User: The target is a cupin type-2 domain-containing protein, possibly just one domain of it: MDKANIFGNLAKDLTREQFEPIVSTDGVLVERITSKAHVTPAGQWYDQERSEWVMVMQGAAKLEFETGEMLLLKQGDYVNIDSHVKHRVAWTCEQAETIWLAVHY

The starting design is an 81-residue minibinder: GKVLRFRATDKERYRAFEEVDKAIRDILSRLNIYASLIRVQQDPEDGELYVYVWLIRDATDADIKRLKAWAYFLGFEYVPV

Modelled complex:
């Protein structure tokens, strides 16, 4: 069992959003996501088999849902997205890294 | 685990993230290859759809070769990370 820090050892190249599994079992996936100015293009949606609980650990982001609802998430904010609820990342902060903790269950 | 990246080359078939995700997930299921994460992105540099696959078991070289071959047949190109 090794201790790690969600803010440590961030990817240095953020030309693209970075996805890093932390825990992966048949029933649960825990991942760190690192974004900087990244967005899901308008008209594209994530539509996932698993529910996703996601928290912004640092930075800021906006999620858009297919209903048109827009949620701003700042440090410490979280949301649970039920299976097959279409969503996209509409905006992430340009000035600093946004670090997400995501749990797929 | 190992991460592989594929670019969708059949633009008529693959226009939505869901279409790319489903195609890759179907290939993995057929080949009995397990992934811990499958993530589709539109690449900011070329505008193309890429899918990233993180393998959750030590996939053999033969498994990876079969995955690449099936992906090619179905309109993807392997692009090293």
């Amino acid at each position: 069992m090794d201790k790690a820090n969600i803010f440590g050892n961030l990817a240095k190249d953020l030309t693209r959003e970075q996805f890093e599994p932390i825990v992966s079992t048949d029933g649960v996936l825990v991942e760190r996501i690192t974004s900087k100015a990244h967005v899901t293009p308008a008209g594209q949606w994530y539509d996932q088999e698993r529910s996703e609980w996601v928290m912004v650990m640092q930075g800021a982001a906006k999620l858009e849902f297919e209903t048109g609802e827009m949620l701003l998430l700042k440090q410490g904010d979280y949301v649970n997205i039920d299976s097959h609820v279409k969503h996209r990342v509409a905006w992430t902060c340009e000035q600093a890294e946004t670090i997400w903790l995501a749990v797929h269950y | 685990g190992k991460v592989l990246r594929f670019r969708a080359t059949d633009k008529e078939r693959y226009r939505a993230f869901e279409e790319v995700d489903k195609a890759i997930r179907d290939i993995l299921s057929r080949l009995n290859i397990y992934a811990s994460l499958i993530r589709v992105q539109q690449d900011p540099e070329d505008g193309e759809l890429y899918v990233y696959v993180w393998l959750i078991r030590d996939a053999t070289d033969a498994d990876i070769k079969r995955l690449k071959a099936w992906a090619y047949f179905l309109g993807f190109e392997y692009v090293p990370v």

Where does it sit?

Advisor: Its second strand lies against target F19, L29, E31 and Y46. Binder F17, in the first helix, meets the target loop carrying T40, Q44 and Y46, while binder D43 and E45 form salt bridges with target R16. All structures here are computed, and every verdict on binding comes from scoring a predicted interface, with nothing measured. Each mutant is built on and compared with the baseline, the best design so far.

User: What does Q41→E/Y52→T do to the binder?

Advisor: In the second strand, Q41 packs against target F19 and hydrogen-bonds to the target E17 backbone; Y52, in the third, grazes target R16. The predicted effect is negative. The binder adopts a different pose, where neither new residue holds a steady contact. Losing the glutamine's contacts may contribute, but the edits cannot be separated.

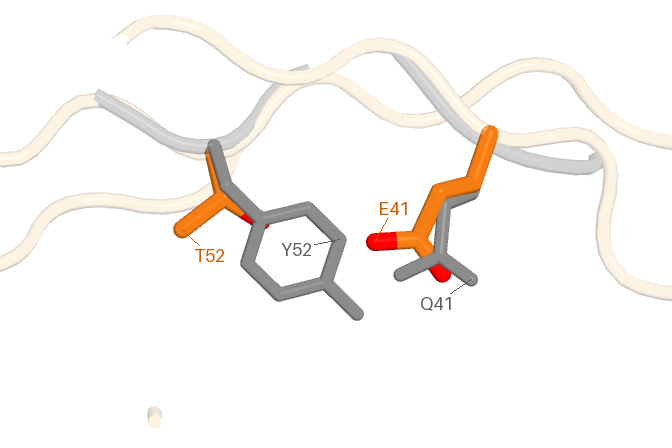
Binder edits Q41→E/Y52→T, with old side chains gray and new ones orange; target residues, blue in close-ups, are too distant to appear here. Dashes in these pictures mark polar contacts in a single prediction; the discussion ignores those that don't recur across predictions.

User: And R39→M/Q42→Y?

Advisor: Both are in the second strand. R39 forms a salt bridge with target E31 and lies against target F19 and Y46, while Q42 touches target P41. This mutant is far inferior by the score. No reliable pose emerges, plausibly because methionine cannot replace the charge pair, though the tyrosine may share the blame.

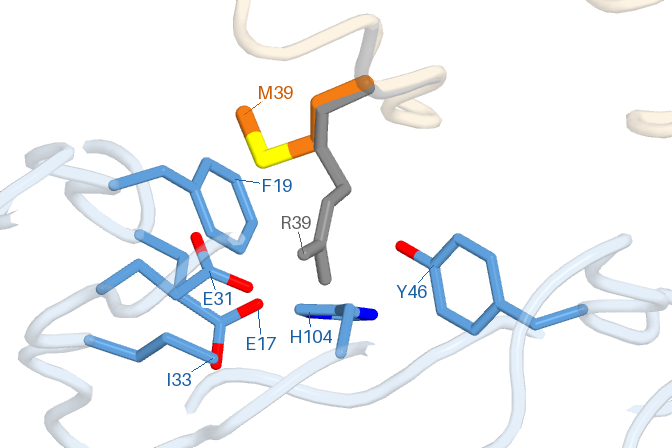
R39→M, with target residues including F19, E31 and Y46.

User: How about F17→D/Q41→F?

Advisor: F17 rests on target T40, Q44 and Y46, and Q41 meets target E17 and F19. The modelled interaction gets much weaker. The binder cannot be placed with confidence; a likely cost is exchanging a broad ring for a small charged group that prefers water.

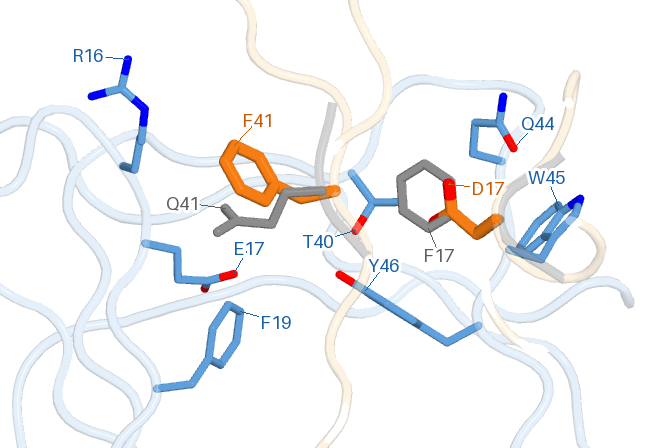
F17→D/Q41→F, with target residues including F19, T40, Q44 and Y46.

User: What happens with R15→Y/E18→Q?

Advisor: Loop residue R15 hydrogen-bonds through its backbone to target Q44, and helix residue E18 sits near the similarly charged target D47. The mutant underperforms in silico. Its pose is uncertain, so contacts offer no explanation for why removing a possible repulsion fails to pay off.

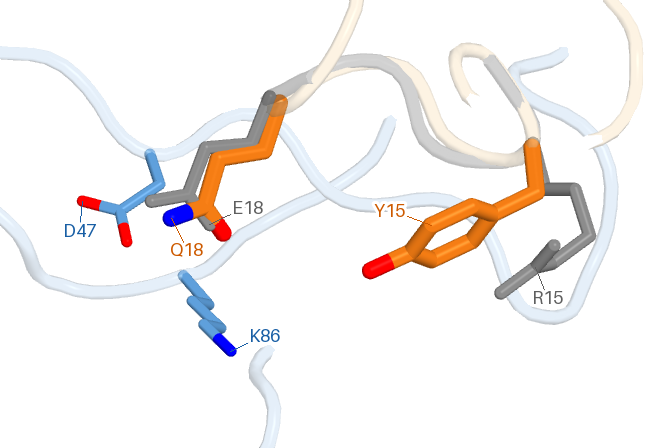
R15→Y/E18→Q, shown with target D47 and K86.

User: And Q41→R/I56→E?

Advisor: Q41 contacts target E17 and F19, whereas loop residue I56 has no stable partner. The predicted effect is negative, and there is no dependable pose. Arginine might be repelled by target R16, but the new glutamate could equally be responsible.

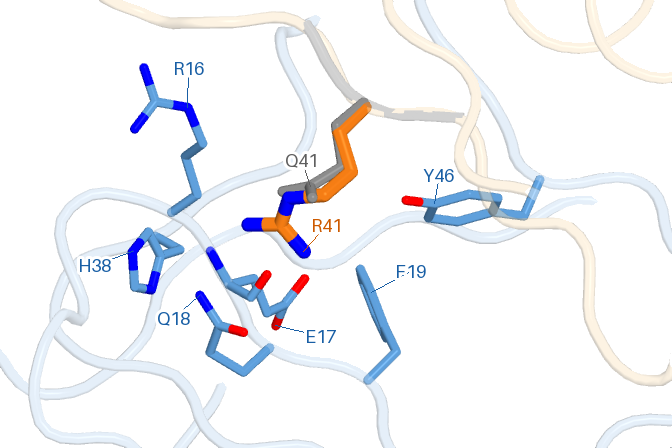
Q41→R, with target residues including R16, E17 and F19.

User: What about S36→I/V40→P?

Advisor: In the second strand, S36 only brushes target P21, S24 and L29, and the V40 backbone hydrogen-bonds to target Y46. The mutant outperforms the starting design in silico and becomes the baseline.

The pose shifts: I36 packs against target V28, L29 and R50, P40 against target Y46, and binder L37 gains target Q48 and H104. Two like-charge pairings disappear, as do the hydrogen bonds from binder positions 40 and 41. Broader nonpolar packing probably outweighs those lost bonds, though neither edit can be credited alone.

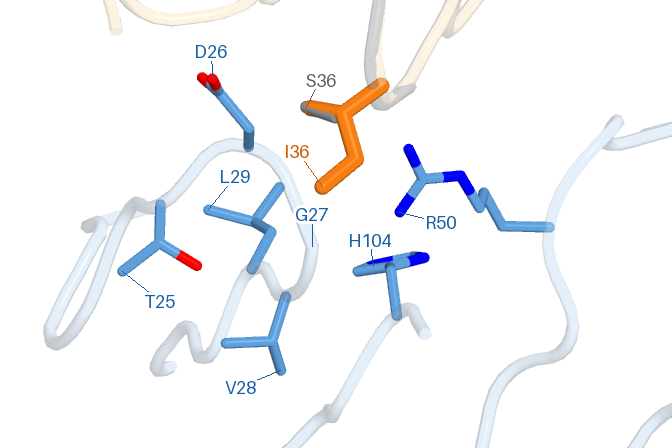
S36→I, with target residues including V28, L29 and R50.

User: What does I56→V do?

Advisor: In the shifted pose, I56 leans on target D26. The score is essentially unchanged, so the baseline stays. Valine still reaches that aspartate, suggesting the extra carbon is dispensable, although binder I36 loses target V28.

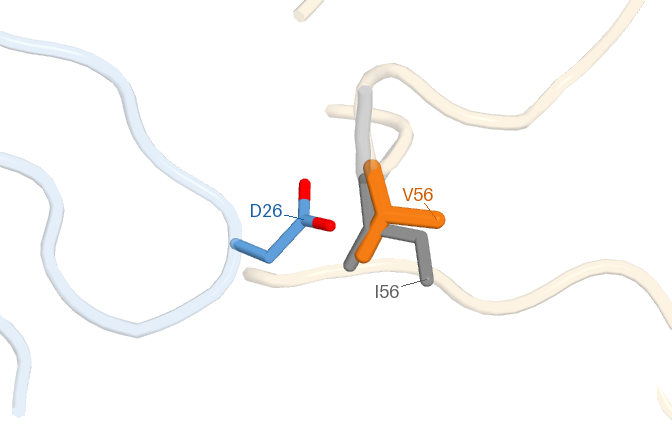
I56→V beside target D26.

User: And R25→L?

Advisor: R25, in the first helix, forms a salt bridge with target E49. The modelled interaction gets far weaker, leaving no trustworthy pose. Since this edit stands alone, the arginine matters to the prediction, probably for a charge that leucine lacks.

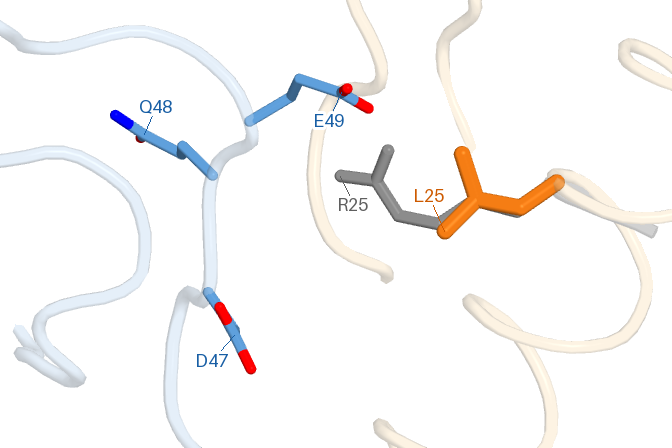
R25→L, shown with target D47, Q48 and E49.

User: How does Q42→F fare?

Advisor: Q42 rests against target P41. The predicted effect is positive, and F42 joins the baseline. The ring keeps that proline contact and adds target Q44, so it likely helps by covering more of this loop.

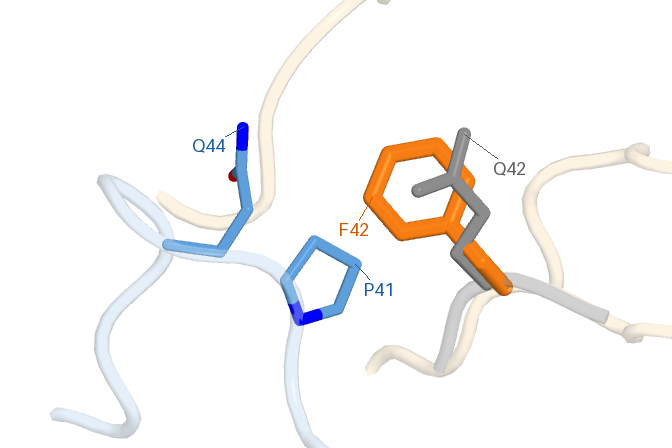
Q42→F beside target P41 and Q44.

User: What about F17→H/R57→K?

Advisor: F17 now nestles against target T40, Q44, W45 and Y46, and loop residue R57 makes a backbone hydrogen bond to target D26. The mutant underperforms badly in silico, with no convincing placement. A smaller, more polar histidine may fill the site poorly, though a cost from the lysine cannot be excluded.

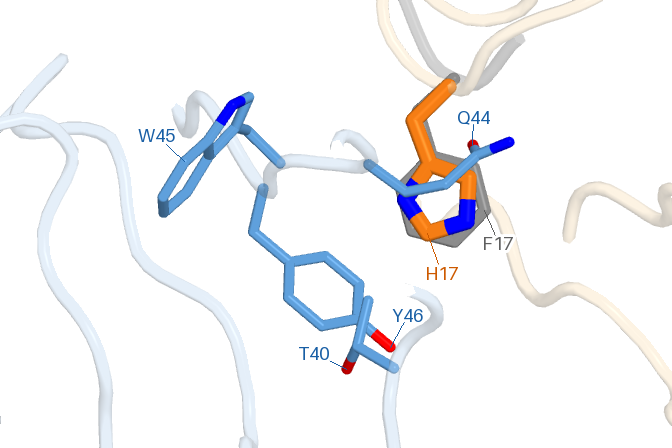
F17→H, shown with target T40, Q44, W45 and Y46.

User: And W54→Y/V81→Q?

Advisor: W54, in the third strand, touches target L29; the terminal V81 has no lasting target contact. This mutant is superior by the score, and both edits carry forward. Y54 keeps the same partner, Q81 gains none, and binder E45 stops packing against target T15. These contacts do not explain the gain.

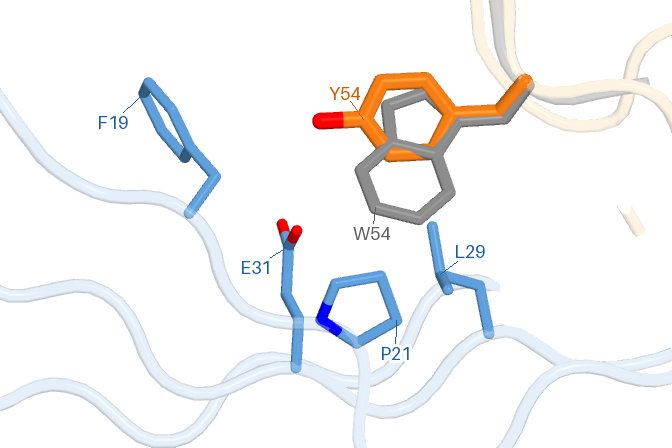
W54→Y, shown with target F19, P21, L29 and E31.

User: What comes of A16→Y/K65→E?

Advisor: Loop residue A16 skims target Q44, while K65, in the second helix, makes no steady contact. The modelled interaction gets stronger, making this the baseline. Y16 only brushes target G43 and Q44, and E65 has no partner. Binder R15 regains its backbone bond to target Q44, while hydrogen bonds from binder R25 and E45 to target D47 and T15 disappear. Tyrosine might settle the binder loop, but that is tentative.

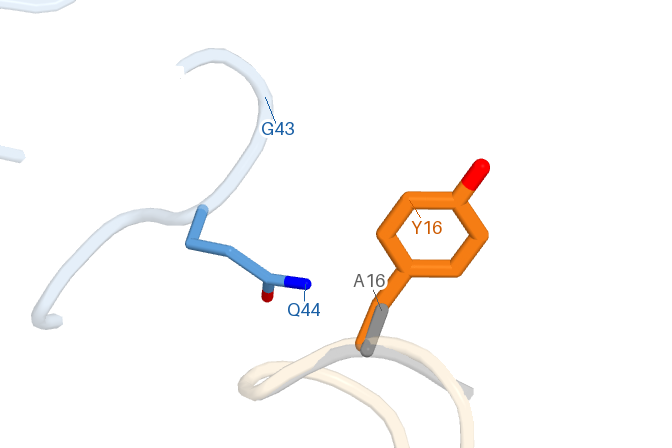
A16→Y beside target G43 and Q44.

User: How about L49→I/I56→L?

Advisor: L49, in the third strand, has no consistent target contact, and I56 touches target D26. The mutant is inferior by the score. I49 grazes target Q44 and L56 still meets target D26. Binder Q41, however, trades target F19 and Y46 for the target E17 backbone, and binder F42 loses target Q44, so the cost may be indirect.

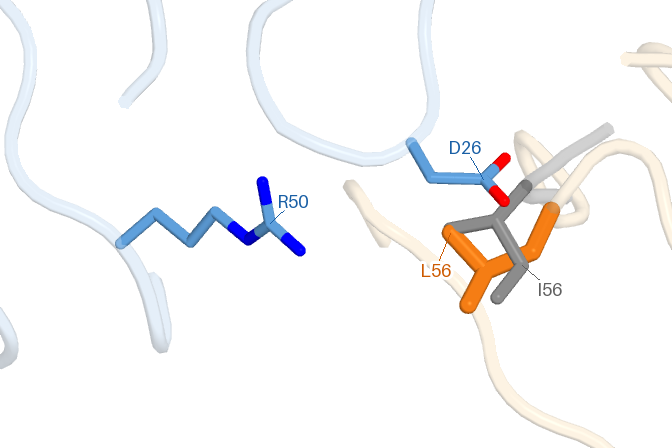
I56→L, shown with target D26 and R50.

User: And Y52→T/R57→S?

Advisor: Y52 has no stable partner at this stage, and the R57 backbone bonds to target D26. The predicted effect is strongly negative, and the pose is unresolved. Serine could in principle make the same backbone bond, so the contacts leave this unexplained; either original side chain might support the binder's own shape.

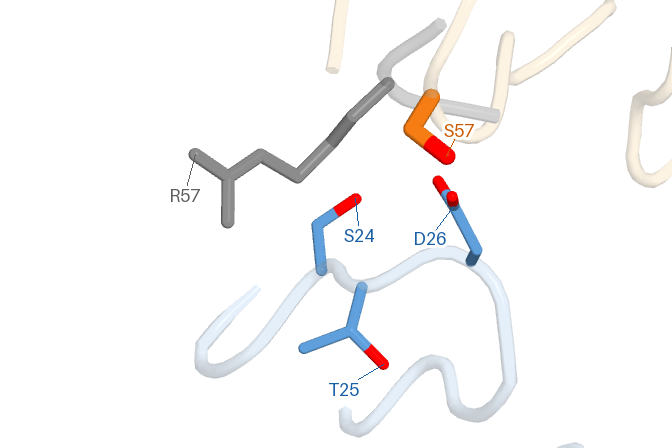
R57→S, shown with target S24, T25 and D26.

User: What does F17→N/F42→W do?

Advisor: F17 packs against target T40, Q44, W45 and Y46, and F42 against target Q44. The mutant falls far behind, underperforming heavily in silico. N17 keeps the backbone bond to target Q44 and adds a hydrogen bond to the target W45 backbone, but its packing is gone. W42 spreads over target T40, P41, Q44 and Y46, while binder Q41 loses target F19 and Y46. The new contacts apparently cannot replace the ring at 17, or tryptophan itself disturbs the fit.

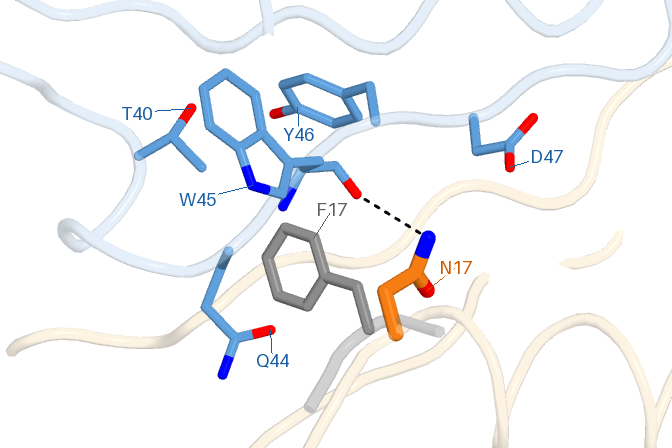
F17→N, with target residues including T40, Q44, W45 and Y46.

User: What about Q41→W/E45→L?

Advisor: Q41 lies on target F19 and hydrogen-bonds to target Y46. Loop residue E45 touches target T15 and pairs with target R16, though it is near the acidic target D13. The modelled interaction gets weaker. W41 packs against target R16 and F19, and L45 against target T15 and R16, while binder F42 and P44 each lose a contact. Nonpolar bulk seems a poor substitute for the hydrogen bond and salt bridge.

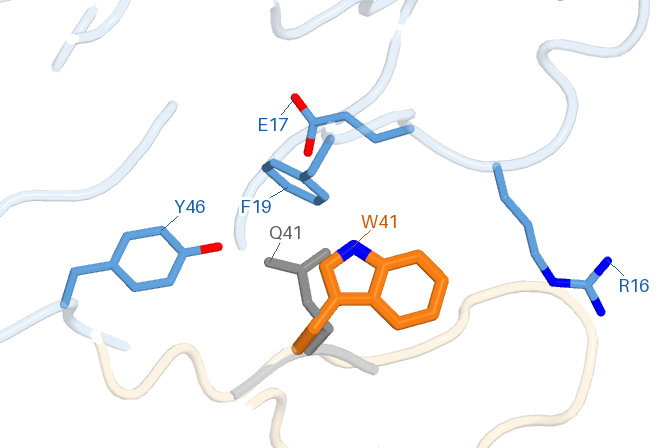
Q41→W, shown with target R16, E17, F19 and Y46.

User: And Q41→E by itself?

Advisor: Q41 again starts with target F19 and Y46 as partners. The predicted effect is about neutral, and the baseline keeps glutamine. Glutamate preserves both contacts, including the hydrogen bond, despite the nearby negative charge of target E17. Its similar shape probably suffices. This casts suspicion on Y52→T in the earlier pairing, although that baseline differs.

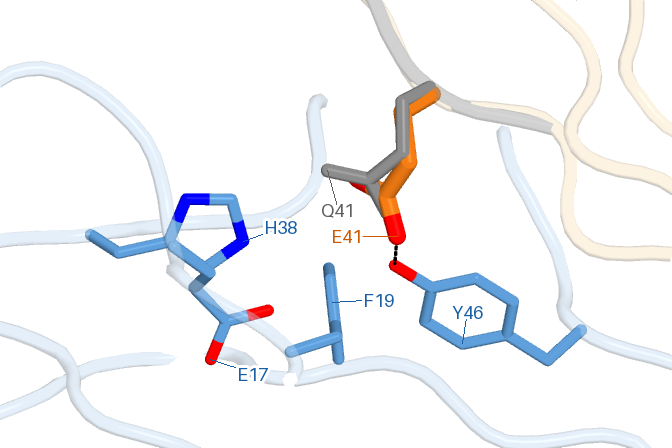
Q41→E, shown with target E17, F19, H38 and Y46.

User: How does F17→Y/D21→G fare?

Advisor: F17 sits against target T40, Q44, W45 and Y46, while D21, in the same helix, just reaches target D47. The mutant is roughly level by the score and is not carried forward. Y17 retains the ring's contacts, G21 has none, and binder E45 loses its salt bridge to target R16. Keeping a six-membered aromatic ring likely explains the tolerance.

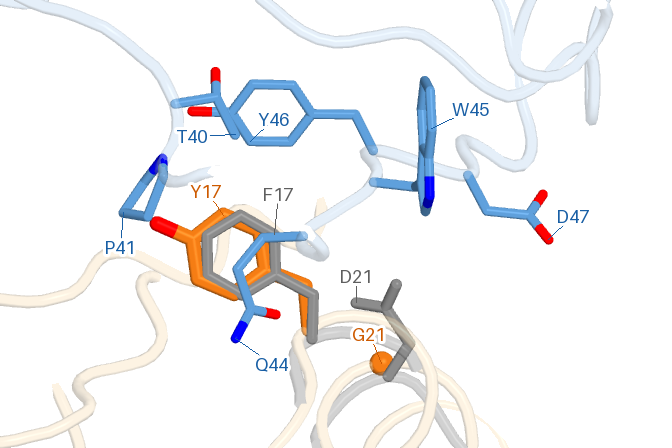
F17→Y/D21→G, with target residues including T40, Q44, W45, Y46 and D47.

User: Which design is best overall?

Advisor: The baseline carrying A16→Y/S36→I/V40→P/Q42→F/W54→Y/K65→E/V81→Q is far superior to the start by the score, and its predicted interface is confident. Its sequence is: GKVLRFRATDKERYRYFEEVDKAIRDILSRLNIYAILIRPQFDPEDGELYVYVYLIRDATDADIERLKAWAYFLGFEYVPQ

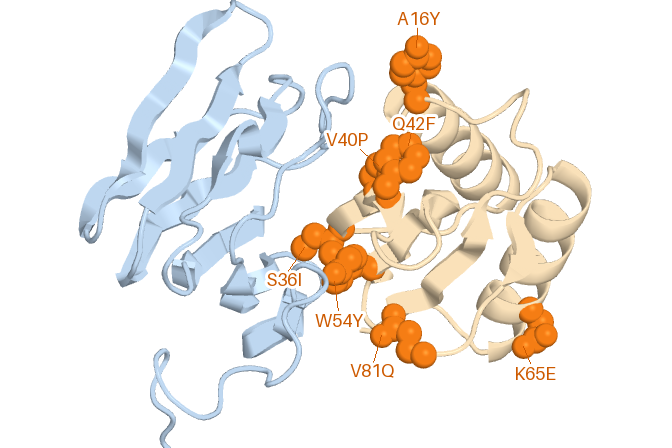
The final complex, with the target pale blue, the binder pale orange and side chains that differ from the start as orange spheres.

User: What does this target want from a binder?

Advisor: The predictions favor phenylalanine, or apparently tyrosine, at binder position 17, against target T40, Q44, W45 and Y46, with phenylalanine at 42 covering the same loop. Along the second strand they favor nonpolar I36 and L37 around target L29, and P40 on target Y46. Binder Y54 also meets target L29, and either isoleucine or valine serves at 56, beside target D26.

Around that packing, they favor polar partners: arginine at 25, arginine at 39 facing target E31, glutamine or glutamate at 41 bonding to target Y46, and acids at 43 and 45 facing target R16.

They argue against leucine at 25 and, from paired edits only, against smaller polar residues at 17, bulky ones at 41, removing the charge at 39 or 45, and replacing binder Y52 or R57. In these models, extra contacts are no assurance of a gain when they come at the expense of aromatic packing or a salt bridge.